The target is a bacterial DUF3368 domain-containing protein.

Target sequence: MATVISDAGPLIALARVDSLFVPKALFSRIHIPEAVRDECARKPGEDTRRIEQAIGDGWIRVVSVKPGPAERRFSLSLGRGETEAIQLALETTQSLLIVDDRLARRQALQCGLAYVGTVRMLLEAEERQVIRDAEATVHRITASGYRISPRILEQLKAS

Starting nanobody (VHH), numbered sequentially along the chain: QVQLVETGGGLVQPGGSLKLSCAASGSSLRFYIMGWYRQAPGKQRELVATMNGARGIISEDSVKGRFTISRDNAKNTVYLQMNSLKPEDTAVYYCNAISIFRTDEQYWGQGTQVTVSS

Here is the predicted structure of the unmutated complex.
Amino acid sequence: MATVISDAGPLIALARVDSLFVPKALFSRIHIPEAVRDECARKPGEDTRRIEQAIGDGWIRVVSVKPGPAERRFSLSLGRGETEAIQLALETTQSLLIVDDRLARRQALQCGLAYVGTVRMLLEAEERQVIRDAEATVHRITASGYRISPRILEQLKAS
Amino acid sequence: QVQLVETGGGLVQPGGSLKLSCAASGSSLRFYIMGWYRQAPGKQRELVATMNGARGIISEDSVKGRFTISRDNAKNTVYLQMNSLKPEDTAVYYCNAISIFRTDEQYWGQGTQVTVSS
């Protein structure tokens, strides 16, 4: 069974619009490094509460990640959560990484990792009838202040 | 739902080579983590190689350096190149697909026999 590993951004975005049921329905269980858990908990809010509930319910699992070799350091511009998520994915034979940040996606690509973002996840959820309207959900996410790159938004039109 | 068909198995002498193919239909391979498993008589099925994103990973130490996994997206096919075959590689080889969007959703081929003997 593949290990699904998430960065903080996608979880925060989905939590803001009460859509954590989406990754739950698609993946059943996801893993987050401790740095990602810490990032999600940085500021009180409904998104934080919903993510904490998902951890308490057991379908989001927090994992400790050891630092990788210094000679294999990733881009210095990556956050700790992204660094730990990519490191965990590299240590896992069959993994899927959930990331939206452009630098994190570039790093995952350079490492040969399988990855998806929030928009692609929502498109798949719509196709599987987990949600009715992926485009509407994406608009609610962007209206909440979460930034999605224009290239990723073009995936909505390609559908 | 994806259907997987393995081909390329057969009888080969020690030191020989075989290339297994796993042709997928019904869905694009880009939506799956692909794997090759093998099961020798009386043994448990074991993961040999996986194609995870662009990473081909050989999971079984005894075949590292001898086996290579690859894919051809135009043909919707994953390959297992097996070189320097040994009698211990004798097994039924199975192709497996795990949906990246529903990781409890797995599909198996029927398997192809590989026999390495003089």

All structures and effects on binding described here are predicted by computation rather than measured.

The first mutant, Thr50→Trp, alters a CDR2 residue that packs against target Thr93 and Gln94 and hydrogen-bonds to the latter. Computed binding goes down sharply, and no reliable complex is obtained. The indole probably cannot fit where a small polar side chain meets this target loop. The starting design remains the template.

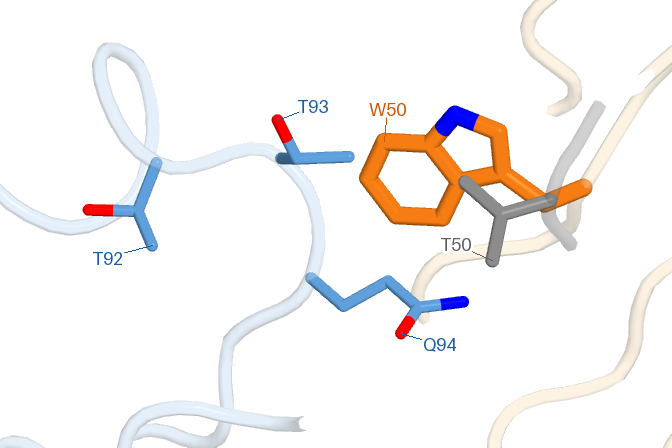
Thr50→Trp beside target Thr92, Thr93 and Gln94, with the old side chain in gray, the new one in orange and target residues in blue. Dashes in these pictures mark polar contacts in a single prediction; the text counts only contacts that most of the models share.

Phe101→Tyr adds a hydroxyl to a CDR3 ring lying against target Val116, Arg120 and Glu124. Predicted binding is much stronger, and this mutant becomes the template. Tyrosine keeps the same partners, while binder Leu47, Ile100 and Thr103 gain packing on target Gln94, Val116 and Val4, respectively. Binder Arg55 loses a backbone hydrogen bond to target Gly112, and binder Ile98 loses packing on target Met1. A ring with a polar tip plausibly suits this partly greasy, partly charged patch, although no new hydrogen bond accounts for the gain.

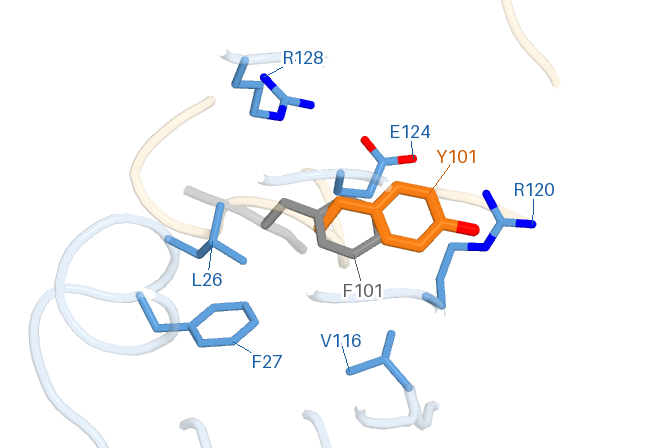
Phe101→Tyr with target Val116, Arg120, Glu124 and nearby residues.

In CDR2, Ala54→Asn enlarges a residue that packs on target Gly112 and shares a backbone hydrogen bond with it. The modelled interface deteriorates, so the template is retained. The hydrogen bond survives, but the packing disappears, as does that of binder Asn52 on target Gln94. A methyl group seems to fit this close approach better than an amide.

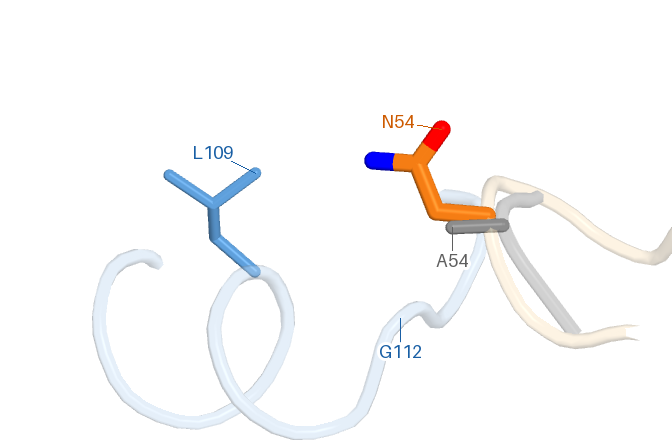
Ala54→Asn near target Leu109 and Gly112.

Arg102→Lys changes a CDR3 residue that rests on target Leu26 and Arg128, with its positive charge close to that of Arg128. The mutation is predicted to improve binding and is carried forward. Lysine packs on the same residues without the close approach of like charges, which suggests that it eases repulsion while preserving useful aliphatic contact.

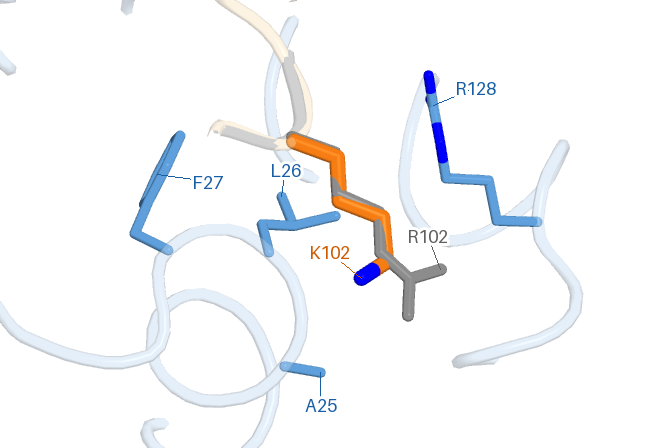
Arg102→Lys with target Ala25, Leu26, Phe27 and Arg128.

Ser59→Asp + Asp104→Asn alters two peripheral residues: Ser59 in CDR2 grazes target Thr93, and Asp104 in CDR3 grazes target Leu26 and Ser28. Computed binding goes up, and both mutations enter the template. Asp59 packs on Thr93 and hydrogen-bonds to it, whereas Asn104 only brushes Leu26. Binder Arg55 gains hydrogen bonds to target Ser95 and the Thr92 backbone but loses packing on Leu90. Binder Asn52 gives up a hydrogen bond to target Ser95 and packing on Gln94. The reorganized polar network may explain the gain, but neither mutation is tested alone.

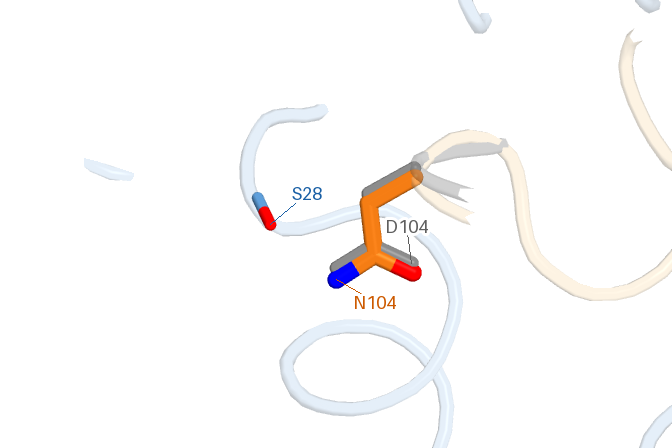
Asp104→Asn near target Ser28.

Tyr101→Gly removes the ring that covers target Val116, Arg120 and Glu124. This is computed to be highly unfavorable, and the template stands. The nanobody adopts a different pose, with Gly101 only skimming target Leu26 and Phe27. The ring therefore appears to help anchor CDR3.

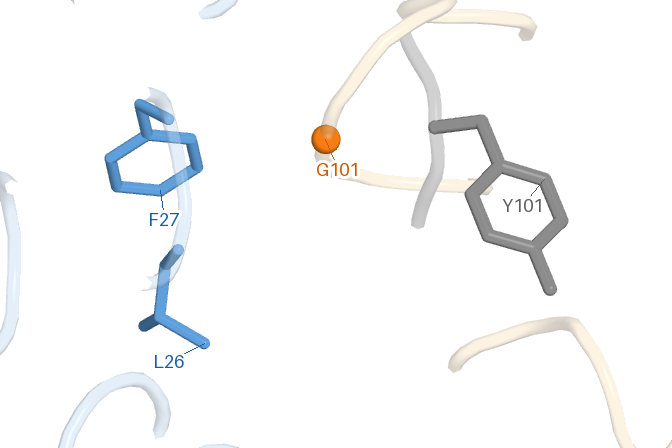
Tyr101→Gly near target Leu26 and Phe27, with the old binder laid onto the new pose.

Ile98→Thr + Tyr101→Glu replaces a CDR3 residue in marginal contact with target Ala2 and Gln94, together with the ring on Val116, Arg120 and Glu124. Predicted binding is far weaker, with no dependable pose, and the pair is discarded. Both mutations remove nonpolar surface, a likely cost, but this mutant cannot separate their effects.

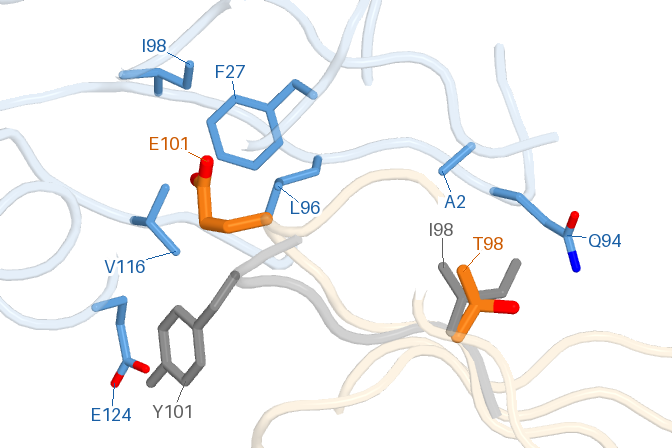
Ile98→Thr + Tyr101→Glu laid onto the template's pose, with target residues including Ala2, Gln94, Val116 and Glu124.

Ile100→Asn puts an amide in place of the CDR3 side chain packed on target Leu96 and Val116. The modelled interface deteriorates severely, leaving no well-defined complex, and isoleucine is kept. These hydrocarbon side chains offer no hydrogen-bond partner, so burying an amide against them is probably costly.

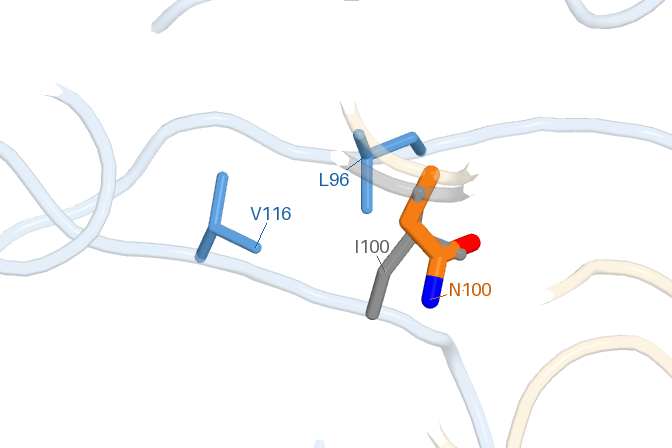
Ile100→Asn against target Leu96 and Val116.

Gly53→Ile + Ser99→Leu adds bulk at two lightly engaged positions, Gly53 beside target Gly112 and Ala114, and Ser99 beside target Arg128. Computed binding goes down steeply, and neither mutation is adopted. Ile53 packs on Ala114, while Leu99 only grazes target Glu124 and Arg128. Some contacts appear elsewhere, but binder Asn52 and Arg55 lose hydrogen bonds to the backbones of target Thr93 and Ala89, and binder Ala54 loses its packing on Gly112. The added bulk may displace CDR2, though the responsible mutation is not isolated.

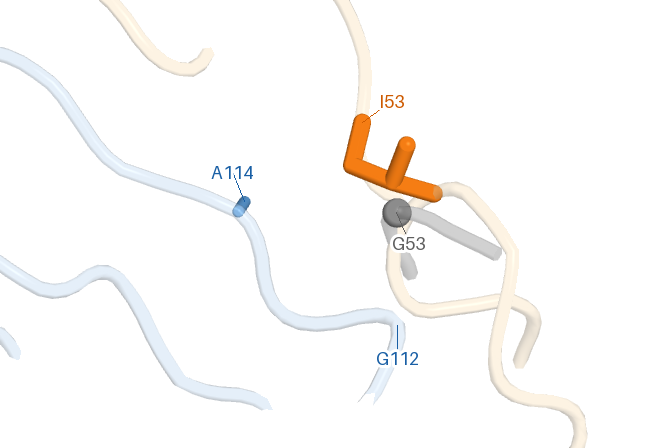
Gly53→Ile beside target Gly112 and Ala114.

Arg55→Asn shortens a CDR2 residue that hydrogen-bonds to target Ser95 and the backbones of Ala89, Leu90 and Thr92, and packs on Gly112 and Leu113. The mutation is predicted to impair binding greatly and is dropped. No credible pose emerges. Asparagine presumably lacks the reach and the array of donors with which arginine engages the exposed backbone at the end of this target helix.

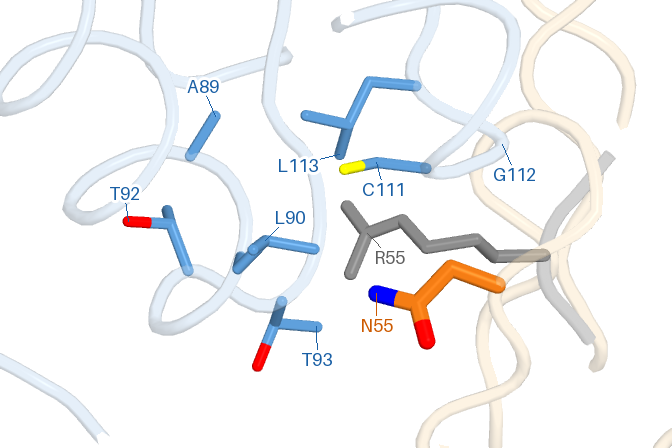
Arg55→Asn with target Ala89, Leu90, Thr92, Gly112, Leu113 and their neighbours.

Ile57→Gly deletes a CDR2 side chain that lies on target Thr93. Predicted binding is much weaker, the placement of the nanobody becomes uncertain, and the template is unchanged. Both the lost cover over Thr93 and the flexibility of glycine could contribute.

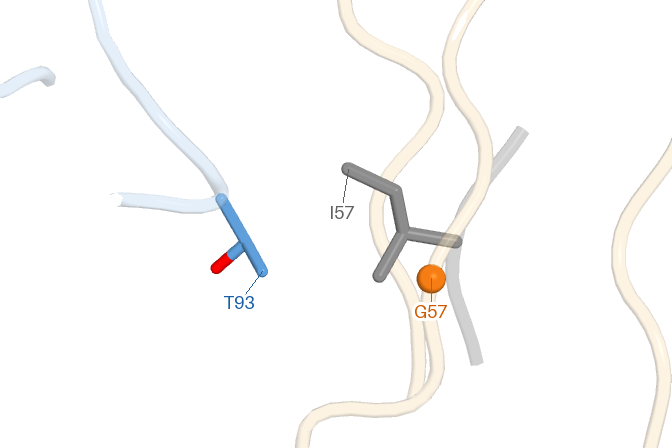
Ile57→Gly next to target Thr93.

Tyr101→Arg + Thr103→Ser changes the ring on target Val116, Arg120 and Glu124, along with a threonine that packs on target Ala2 and Phe27 and forms a backbone hydrogen bond with Leu26. The combination is computed to be strongly unfavorable and is not retained. It yields no reliable complex. Loss of the ring, of the threonine methyl group, or of both could be responsible.

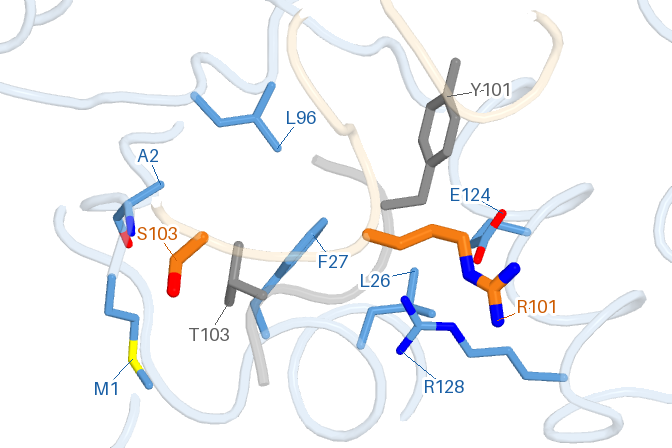
Tyr101→Arg + Thr103→Ser with target residues including Ala2, Leu26, Phe27, Glu124 and Arg128.

Tyr101→Arg alone replaces the same ring while leaving binder Thr103 intact. Computed binding again goes down sharply, without a trustworthy pose, and tyrosine stays. This mutation is thus sufficient for a large loss, and the effect of Thr103→Ser remains unknown. Arginine could pair with target Glu124, but it probably replaces the ring's packing poorly and brings positive charge near target Arg120 and Arg128.

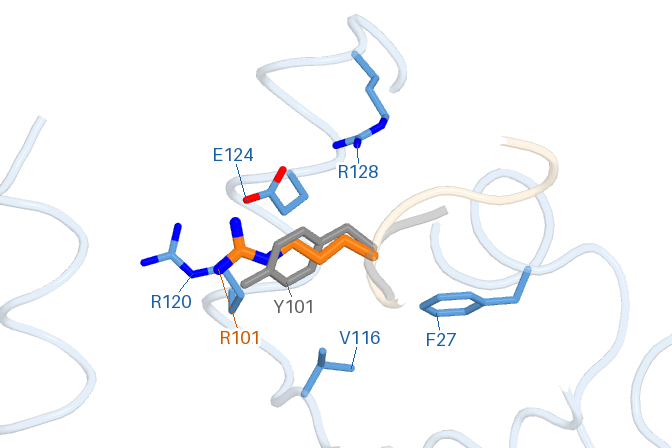
Tyr101→Arg laid onto the template's pose, with target Phe27, Val116, Arg120, Glu124 and Arg128.

Tyr101→Glu, now on its own, presents the opposite charge to the patch formed by target Val116, Arg120 and Glu124. Predicted binding is far weaker than for the template, which is kept. Glu101 packs on Arg120 and Glu124 and forms a salt bridge with Arg120, but it loses Val116 and sits close to the like charge of Glu124. The salt bridge apparently cannot compensate for the missing ring.

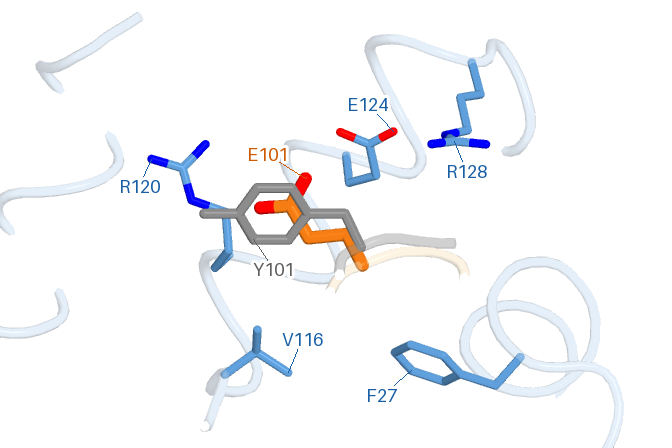
Tyr101→Glu among target Phe27, Val116, Arg120, Glu124 and Arg128.

Glu105→Gln + Gln106→Trp alters two CDR3 residues, the first salt-bridged to target Arg128 and the second just reaching target Met1. The modelled interface deteriorates markedly, and the pair is set aside. Trp106 packs on Met1, but Gln105 makes only faint contact with Arg128. Binder Thr103 loses its backbone hydrogen bond to target Leu26 and its packing on Phe27, while binder Arg55 trades its bond to target Ser95 for packing on Leu90. The lost salt bridge is a plausible cause, though the tryptophan may also shift the loop.

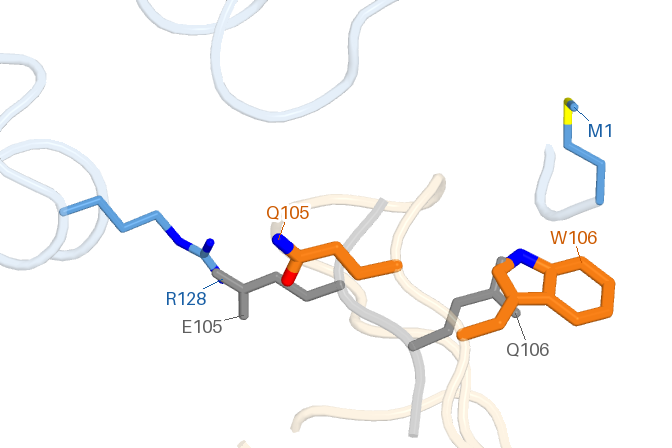
Glu105→Gln + Gln106→Trp with target Met1 and Arg128.

Tyr101→Asp substitutes a short acid for the ring on target Val116, Arg120 and Glu124. It is predicted to impair binding severely and is not carried forward. Asp101 leaves that patch and forms a salt bridge with target Arg128. Binder Lys102 loses its packing on target Leu26 and Arg128, and binder Thr103 its packing on Ala2. As with the other non-aromatic replacements, the missing ring seems to be the main cost.

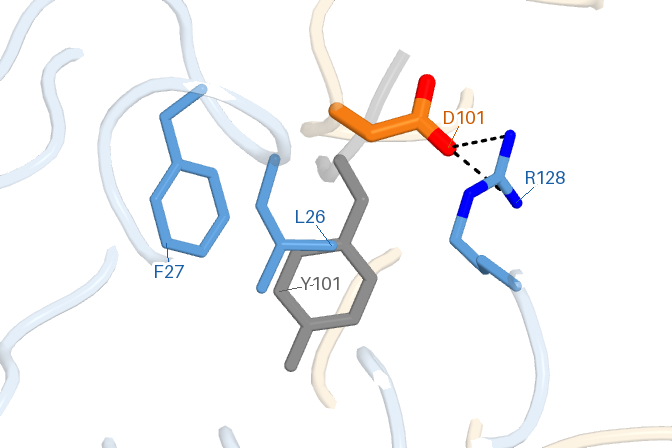
Tyr101→Asp near target Leu26, Phe27 and Arg128, with the old binder laid onto the new pose.

Ile98→Leu moves the branch point of a side chain that only brushes target Ala2 and Gln94. Computed binding goes down substantially, so isoleucine remains. Leu98 packs on target Met1 and Ala2, but binder Leu47 loses packing on target Gln94, and binder Arg55 and Thr103 lose hydrogen bonds to target Ser95 and Leu26, respectively. The local contacts do not explain so large an effect; isoleucine may instead help position CDR3.

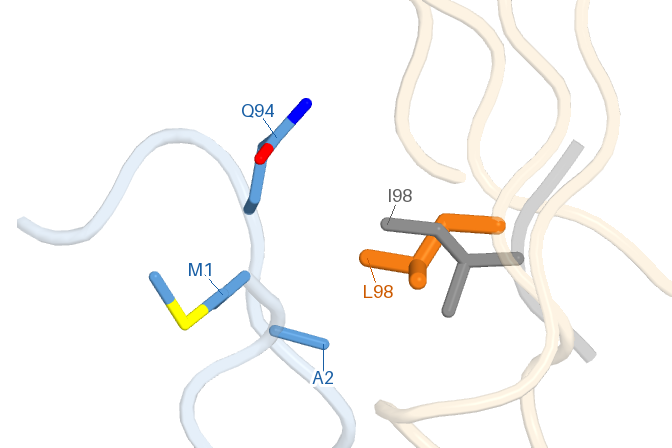
Ile98→Leu near target Met1, Ala2 and Gln94.

Asn52→Gln + Lys102→Trp enlarges both a CDR2 residue hydrogen-bonded to the backbones of target Thr93 and Ser95 and the lysine lying on target Leu26 and Arg128. Predicted binding is much weaker, no convincing complex forms, and the template is retained. The longer amide may miss its backbone partners, or the indole may crowd its site; the two effects are not separated.

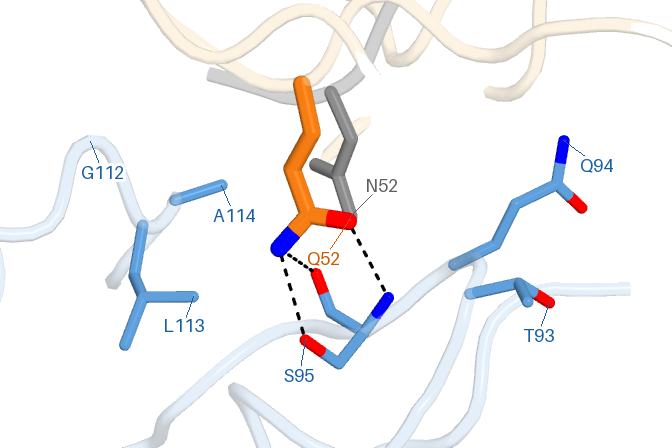
Asn52→Gln with target Thr93, Gln94, Ser95 and nearby residues.

The best design overall carries Ser59→Asp + Phe101→Tyr + Arg102→Lys + Asp104→Asn. Its predicted binding is much stronger than that of the starting nanobody, and its interface is modelled with confidence.

Final sequence: QVQLVETGGGLVQPGGSLKLSCAASGSSLRFYIMGWYRQAPGKQRELVATMNGARGIIDEDSVKGRFTISRDNAKNTVYLQMNSLKPEDTAVYYCNAISIYKTNEQYWGQGTQVTVSS

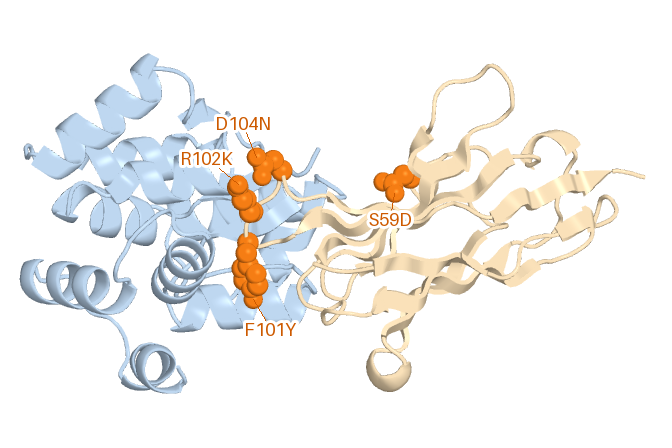
The final complex, with the target in pale blue, the binder in pale orange and the side chains that differ from the start as orange spheres.

The predictions favor a binder that holds this target with a largely polar CDR2 and a well-packed CDR3. In CDR2, they favor a long hydrogen-bond donor, Arg55, for the target backbone from Ala89 to Thr92, compact residues at binder positions 50 and 54, and Ile57 over target Thr93. Binder Asn52 and Asp59 complete the polar network, though neither is tested alone, while binder Ile33 and Leu47 pack on target Gln94.

In CDR3, the predictions favor hydrophobic Ile100 on target Leu96 and Val116, and an aromatic ring at position 101, preferably tyrosine, across target Val116, Arg120 and Glu124. Lysine is preferred to arginine at binder position 102, beside target Arg128. The best model also retains binder Ile98, Thr103 against target Ala2, Leu26 and Phe27, and the salt bridge from binder Glu105 to target Arg128. The predictions disfavor glycine or a charge at position 101, an amide at 100, stripping back the side chain at 55 or 57, and added bulk where CDR2 approaches the target closely. Across these mutants, a new salt bridge or peripheral contact does not make up for losing the established packing and hydrogen bonds.